Side-chain swaps in a minibinder for a bacterial globin

The target is a globin family protein from Alphaproteobacteria.

Target sequence: MQREQIILVQDTWQHVLPIAEVAADLFYERLFEIDPNVKALFENADLSAQKGKLLQMLAATIADLHAPATLFRDLEELGHRHATYGVQPEHYDLVGKALLWTLEKGLADIWSIEVREAWAAAYGLIAQKMLKGAARAEMGDDYVQAYRNGLR

Starting binder sequence: IFFFDLDEDFADRFLRLLRRRARYARRRGYPFPDPDDFYDAFRRGDNRRFLRYLRDFIVTTRRYYEDDPEFREFLRR

Folding the sequences together gives this model.
Amino acid sequence: MQREQIILVQDTWQHVLPIAEVAADLFYERLFEIDPNVKALFENADLSAQKGKLLQMLAATIADLHAPATLFRDLEELGHRHATYGVQPEHYDLVGKALLWTLEKGLADIWSIEVREAWAAAYGLIAQKMLKGAARAEMGDDYVQAYRNGLR
Amino acid sequence: IFFFDLDEDFADRFLRLLRRRARYARRRGYPFPDPDDFYDAFRRGDNRRFLRYLRDFIVTTRRYYEDDPEFREFLRR
């Protein structure tokens, strides 16, 4: 990610914070709309508690984009844990689509092609590191490129 | 991202990172958000305070990243 993209993600994230609980609701609603079969991965989860953890994890990750070395190790460990929940590589694509849709709705008039590209790059990096931790997947660079270019 | 089991191990590692940066900020004589507020907000499930802490962390880190070459070098370590 370029420095300008990191700043843009952090700046637009500040506009999401006042509505973060609504944004978390929209995210899961969209995710289950895109692929209802994903609900099985939450079968034993308290979804209300998961929304709070989503906000904490996303906020912590965004906050540390300036110094990514420690962040990358934490993301790899997080990806390893998600694999134990049965998360597959294709699920990260669904998450990316749901996230960008949610941000488009939440950011409204602030949403632009530059904002979209910055968030797609940030998510692509997160997904790449988590996939590396989960399965040492050979798809990491392809995922980053796809999320940057192709999430419509 | 969507299967959040944010555990105490993650929070402890992030807290250690925050404490390291807070010590650097104190040596340089500039304000930095209190890392113990992060830990307390996490332990209590206080999402609003947790998010406010991270907002202040972003603002502070970016401000000094722009203005302090020594801080930029510290962040690369």

All structures and binding outcomes here are computed predictions, not laboratory measurements.

1. What happens to predicted binding when the binder takes the swap F50Q in helix 3? It decreases, so the starting design remains the incumbent, the best so far. Neither version settles reliably on the target, so contacts cannot explain the cost of trading this ring for a polar amide.

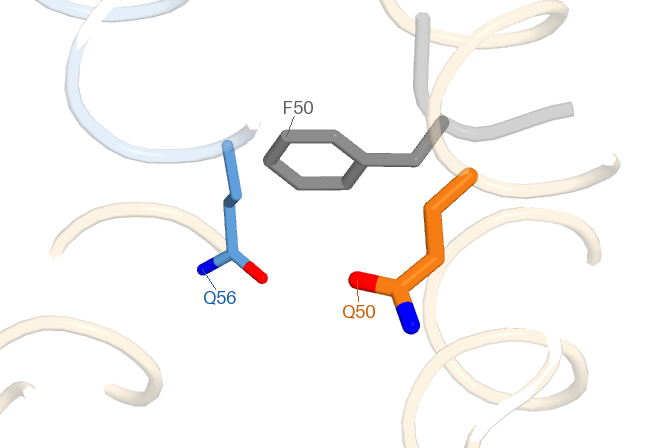
F50Q beside target Q56, with the old side chain in gray, the new one in orange and target residues in blue. Here and below, any dashes link polar atoms that lie close in one sampled model; some don't hold up in repeat predictions, and the text doesn't count them.

2. Is there any predicted benefit from F3H and F4Y together? None; the pair is a liability and is dropped. Both swaps make the binder's N-terminal loop more polar, but the placement stays uncertain and neither can be singled out.

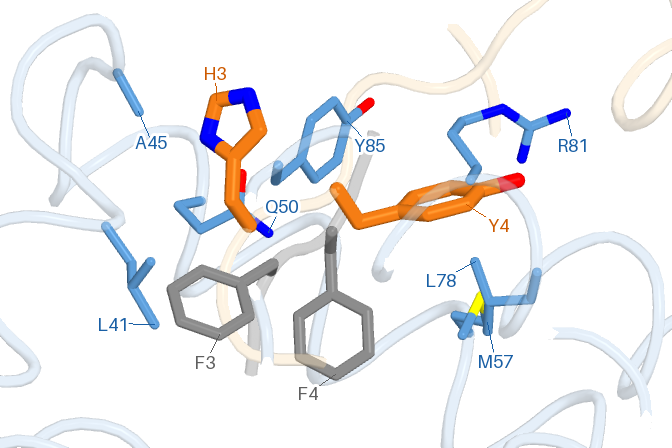
F3H and F4Y with target residues including M57, L78, R81 and Y85.

3. Is the I58Q variant expected to bind better or worse than the incumbent? Far better, and it takes over. The binder now has a credible pose, in which Q58 on helix 3 hydrogen-bonds to target Q14 and the backbone of target Q10 while resting against Q10 and A63. An amide can make bonds that isoleucine cannot, which probably helps fix the helix in place.

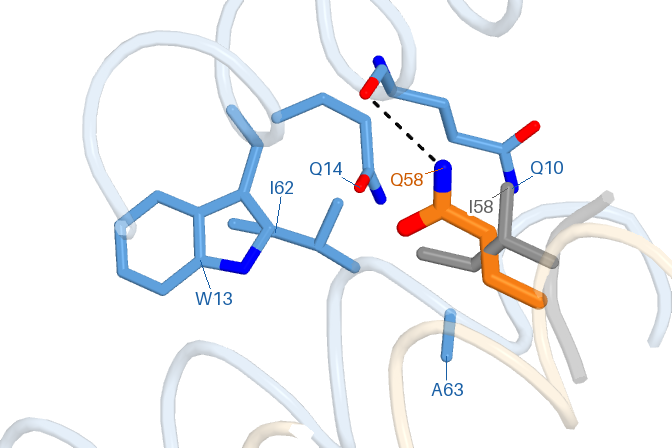
I58Q with target Q10, W13, Q14, I62 and A63.

4. How does modelled binding respond to L6F in the N-terminal loop? It increases, and the swap is kept. Leucine lies against target Q56 and M57; phenylalanine holds both and also reaches A60, while binder F4 picks up target V95. The larger ring seems to cover this surface more fully.

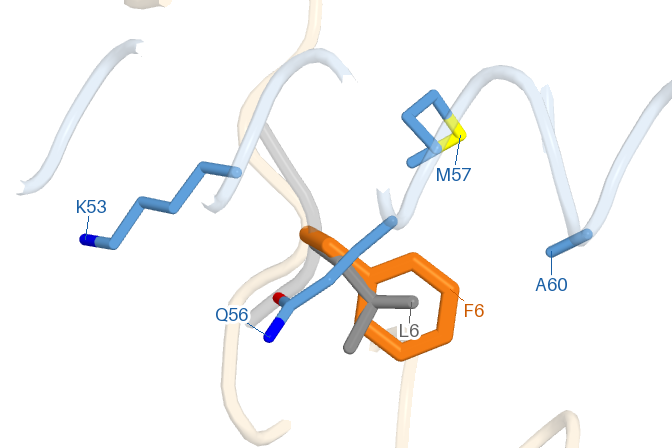
L6F with target K53, Q56, M57 and A60.

5. Does F42N in helix 2 bring a predicted gain? No gain and no harm, so the incumbent stays. F42 only grazes target Q56, and asparagine makes no lasting contact, suggesting that this position adds little to the interface.

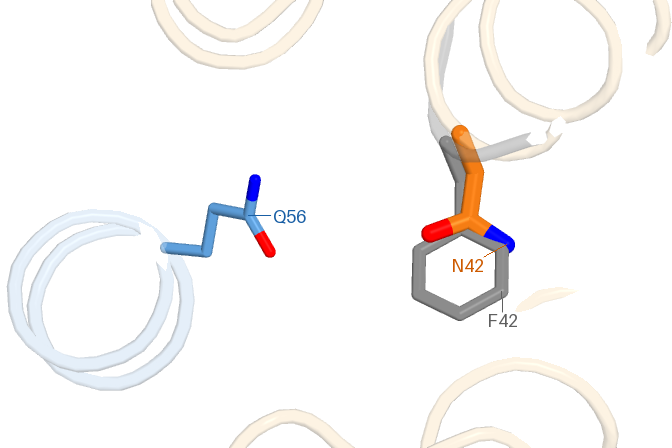
F42N near target Q56.

6. Would F2N raise or lower predicted binding? It lowers it sharply and is rejected. In the loop, F2 leans on target Y85 and bonds through its backbone to target H82. Asparagine loses that bond and only brushes Y85, and binder F4 lets go of target M57 and Y123. The polar side chain may unseat the loop.

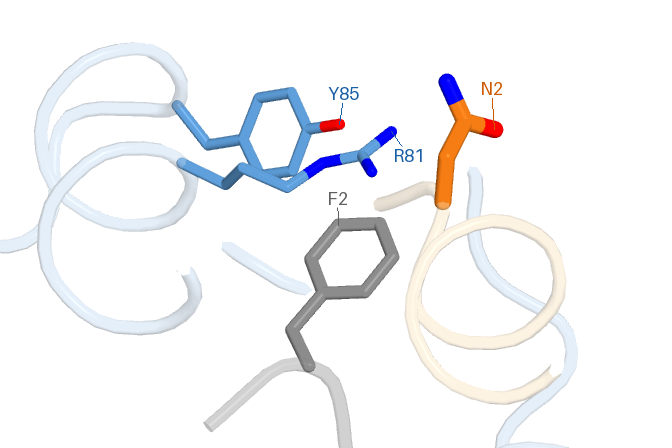
F2N with target R81 and Y85, the old binder laid onto the new pose.

7. What does R62Y in helix 3 do to computed binding? It falls steeply, and arginine stays. R62 hydrogen-bonds to target Q10 and forms a salt bridge with target D11, whereas tyrosine simply lies against target I7. An uncharged ring is apparently a poor substitute beside an acidic residue.

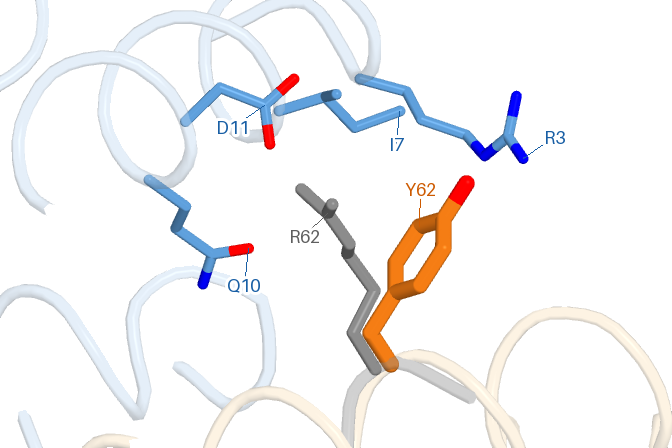
R62Y with target R3, I7, Q10 and D11.

8. Is any benefit predicted from combining F2A and N47L? Yes, and both swaps enter the incumbent. A2 gives up target Y85 but, unlike asparagine in step 6, preserves the backbone bond to target H82, so that bond may matter more than the ring. On helix 3, L47 replaces a hydrogen bond to target Q56 with packing against G52 and Q56. Neither swap can be credited alone.

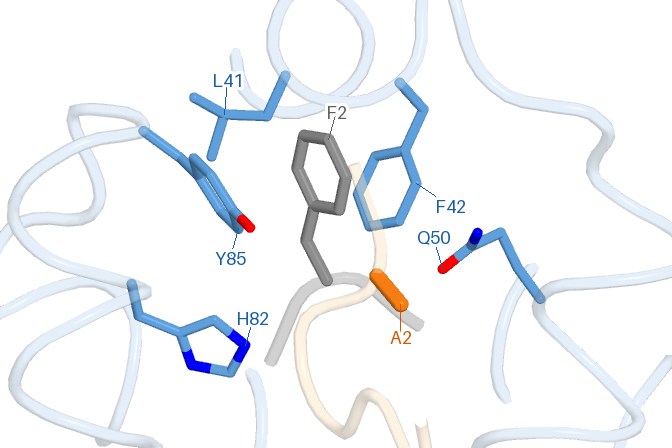
F2A with target L41, F42, Q50, H82 and Y85.

9. Should R21W in helix 1 bind better or worse in the model? Much worse, so it is discarded. R21 makes a salt bridge with target D64 and a hydrogen bond to target T70. Tryptophan offers only contact with target A67, which seems too little to replace those polar links.

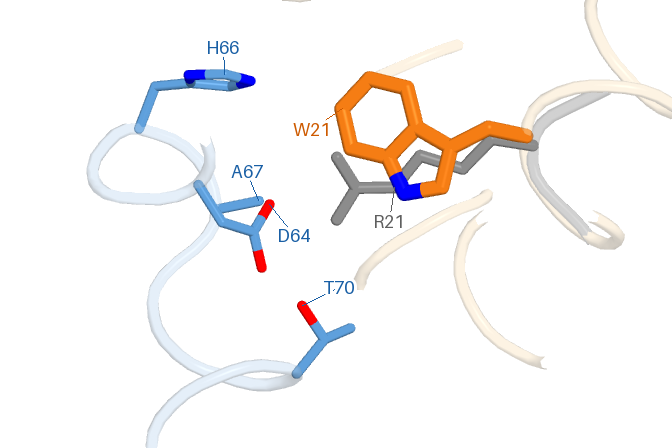
R21W with target D64, H66, A67 and T70.

10. Where does predicted binding go with R76Q in helix 4? It stays put, as does the incumbent. R76 has no stable partner on the target, and glutamine finds a hydrogen bond to the backbone of target H66. Binder T61 loses its hold on that same histidine and binder R55 leaves target Q14, so the changes may cancel.

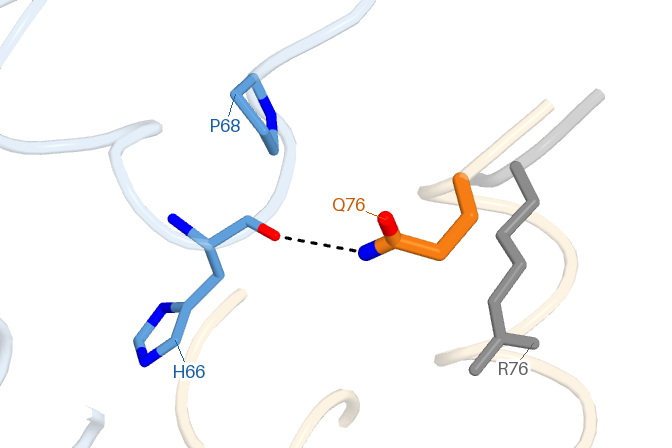
R76Q with target H66 and P68.

11. Do I1P and F57Y together offer a predicted advantage? No, they are a heavy liability and neither is kept. Proline at the N-terminus touches target Y85 just as isoleucine does. On helix 3, F57 covers target A63 and D64, but tyrosine here retains only A63, and binder F6 slips off target Q56 and A60. This step cannot divide the blame.

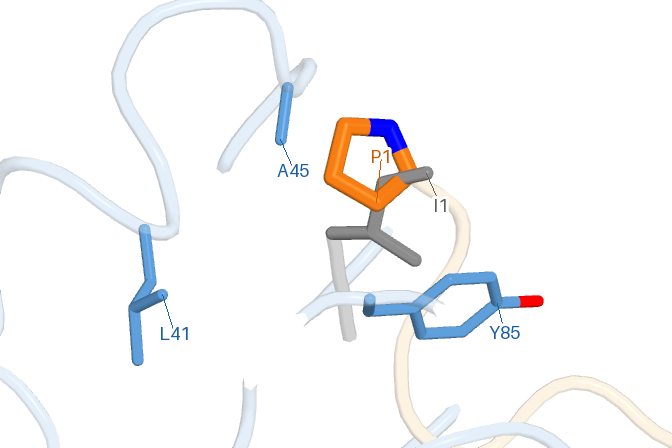
I1P with target L41, A45 and Y85.

12. With F57Y and V59R, both on helix 3, is predicted binding better or worse? Neither; it is about the same, and the incumbent stands. This time Y57 keeps target A63 and D64 and adds a hydrogen bond to D64. R59 skims target Q14, where valine has no regular contact. A level result for the pair need not mean that each swap is harmless.

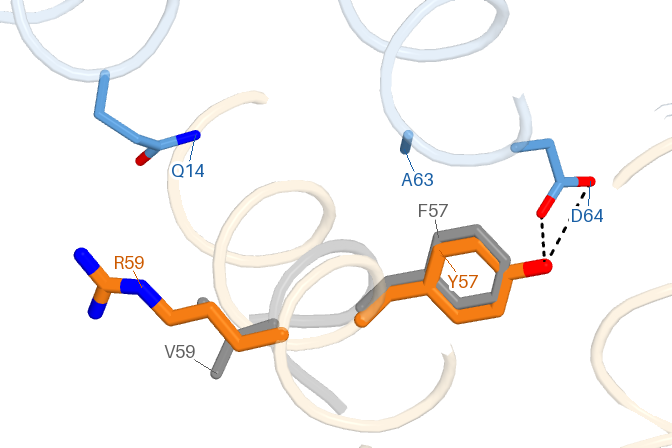
F57Y and V59R with target Q14, A63 and D64.

13. What becomes of modelled binding with F3Y and F57M? It decreases, and both are set aside. In the loop, F3 nestles against target V87, Y92 and V95, with a backbone bond to H82. Tyrosine loses the bond and makes only glancing contacts, perhaps because its hydroxyl fits this largely nonpolar site badly. M57 keeps target A63 but loses D64, so either swap could contribute.

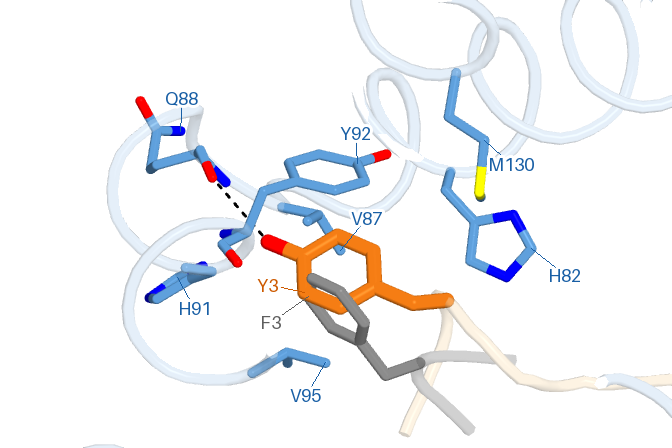
F3Y with target residues including H82, V87, Y92 and V95.

14. Is F3L expected to help? It neither helps nor hurts, and F3 is retained. Leucine loses target Y92 but keeps V87, V95 and the backbone bond to H82. The site appears to accept a nonpolar side chain with or without a ring.

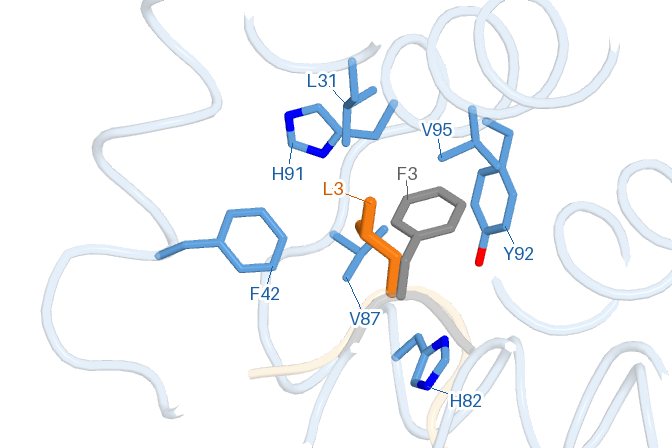
F3L with target residues including H82, V87, Y92 and V95.

15. Does F57Y alone leave predicted binding better or worse? Far worse, and it is rejected. Y57 keeps target A63 and D64 and adds a hydrogen bond to D64, while binder L51, Q58 and T61 lose their links to target L55, the Q10 backbone and H66, respectively. Similar changes occur in step 12, so contacts do not explain the drop. The comparison suggests that V59R offsets the tyrosine there, and that tyrosine could account for step 11.

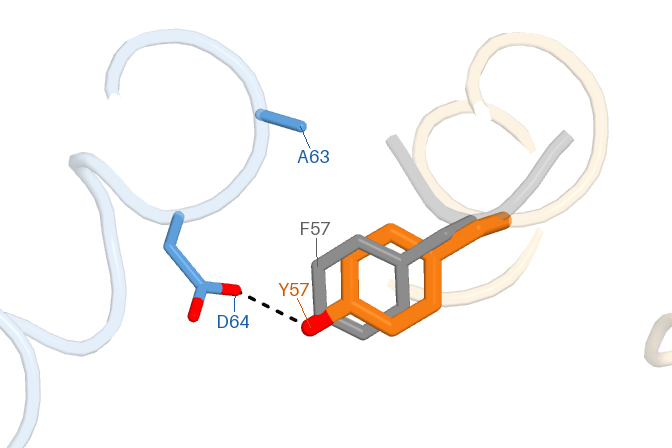
F57Y with target A63 and D64.

16. What happens to computed binding with Q58R and T61D on helix 3? It drops a long way, and the incumbent stays. Arginine abandons Q58's contacts with target Q10 and A63 and hardly reaches Q14. T61 rests on target H66, whereas aspartate ends up near the like charge of target D11. The pose shifts and binder R21 loses its salt bridge to target D64. Lost bonding and repulsion are both plausible causes.

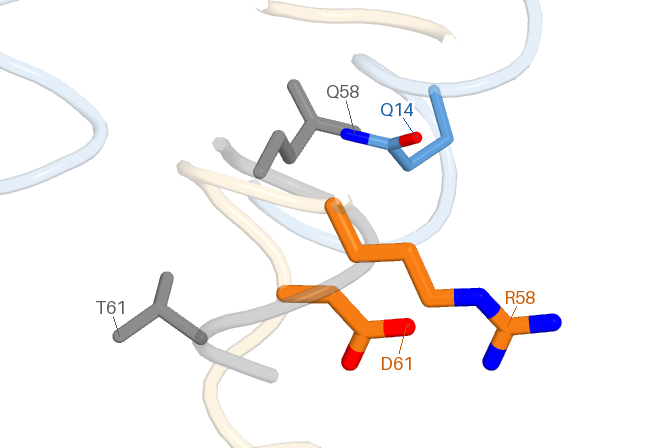
Q58R and T61D with target Q14, the old binder laid onto the new pose.

17. Is there a predicted payoff from R21A? None; it is a major liability and is not kept. Alanine cannot reach target D64 or T70. Since a small side chain fares as badly as the bulky one in step 9, the missing arginine interactions are a likelier cause than crowding.

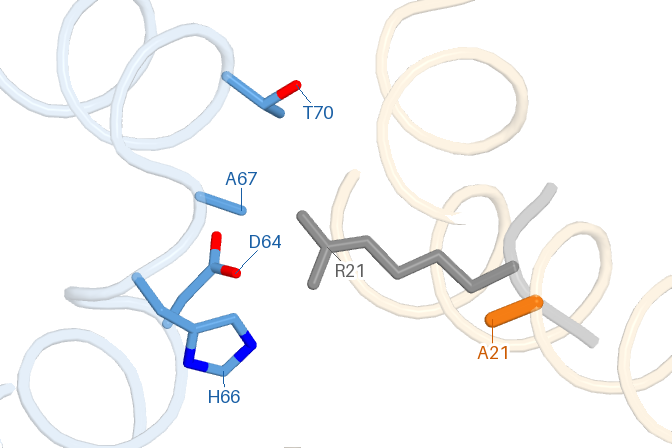
R21A with target D64, H66, A67 and T70.

18. Would L75I in helix 4 bind better or worse in the model? About the same, so leucine stays. Both isomers sit against target A67, a contact that seems indifferent to where the side chain branches.

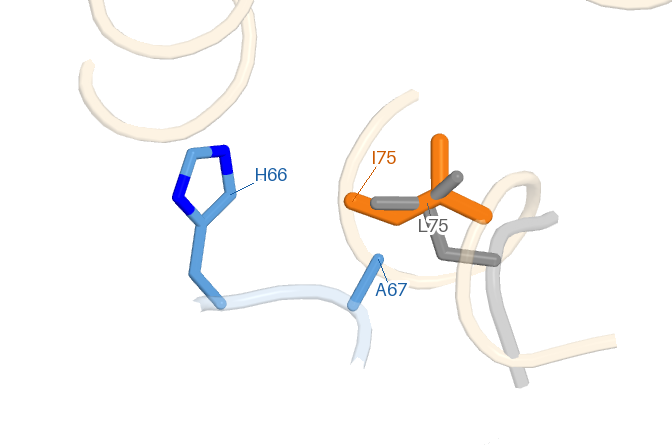
L75I with target H66 and A67.

19. How does F14W in helix 1 affect predicted binding? It holds steady, and the swap is not adopted. Tryptophan keeps target A60 and extends to D64, and binder F10 and R13 reach target E77, while binder Q58 loses its bond to the target Q10 backbone. There appears to be room for a larger ring, but no net reward.

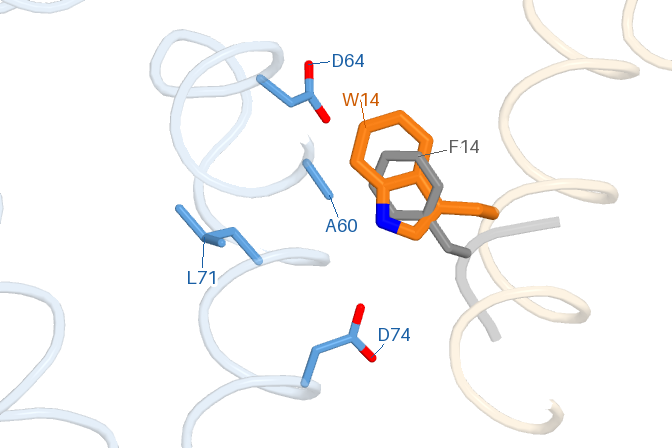
F14W with target A60, D64, L71 and D74.

The best design is the incumbent from step 8, carrying F2A, L6F, N47L and I58Q. It is predicted to bind far better than the start, with a confidently modelled interface.

Final binder sequence: IAFFDFDEDFADRFLRLLRRRARYARRRGYPFPDPDDFYDAFRRGDLRRFLRYLRDFQVTTRRYYEDDPEFREFLRR

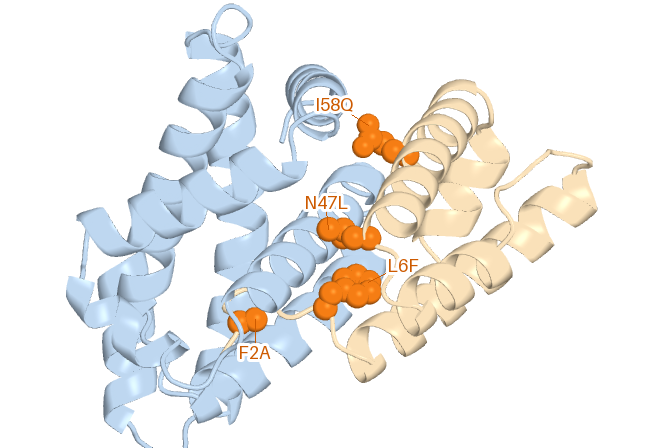
The final complex, with the target in pale blue, the binder in pale orange and side chains that differ from the start as orange spheres.

The predictions favor a binder with a largely nonpolar N-terminal loop and well-placed polar side chains on its helices. In the loop, the backbone at positions 2 and 3 should bond to target H82. Alanine is accommodated at 2, phenylalanine or leucine suits 3 against target V87 and V95, and phenylalanine at 6 spans target Q56, M57 and A60. Binder F4 also meets target L54, M57 and V95, though it is never varied alone.

On the helices, the models favor glutamine at 58 beside target Q10, arginine at 21 for target D64 and T70, and arginine at 62 for target Q10 and D11. They also favor keeping phenylalanine at 57 over target A63 and D64. Leucine at 47 fits against target G52 and Q56, although its gain comes only in company with F2A. Positions 14, 42, 75 and 76 tolerate the swaps tried.

The predictions argue against asparagine at 2, tyrosine alone at 57 and removing the arginine at 21 or 62. On weaker evidence, they also discourage glutamine at 50, polar rings at 3, and arginine at 58 paired with an acid at 61 near target D11.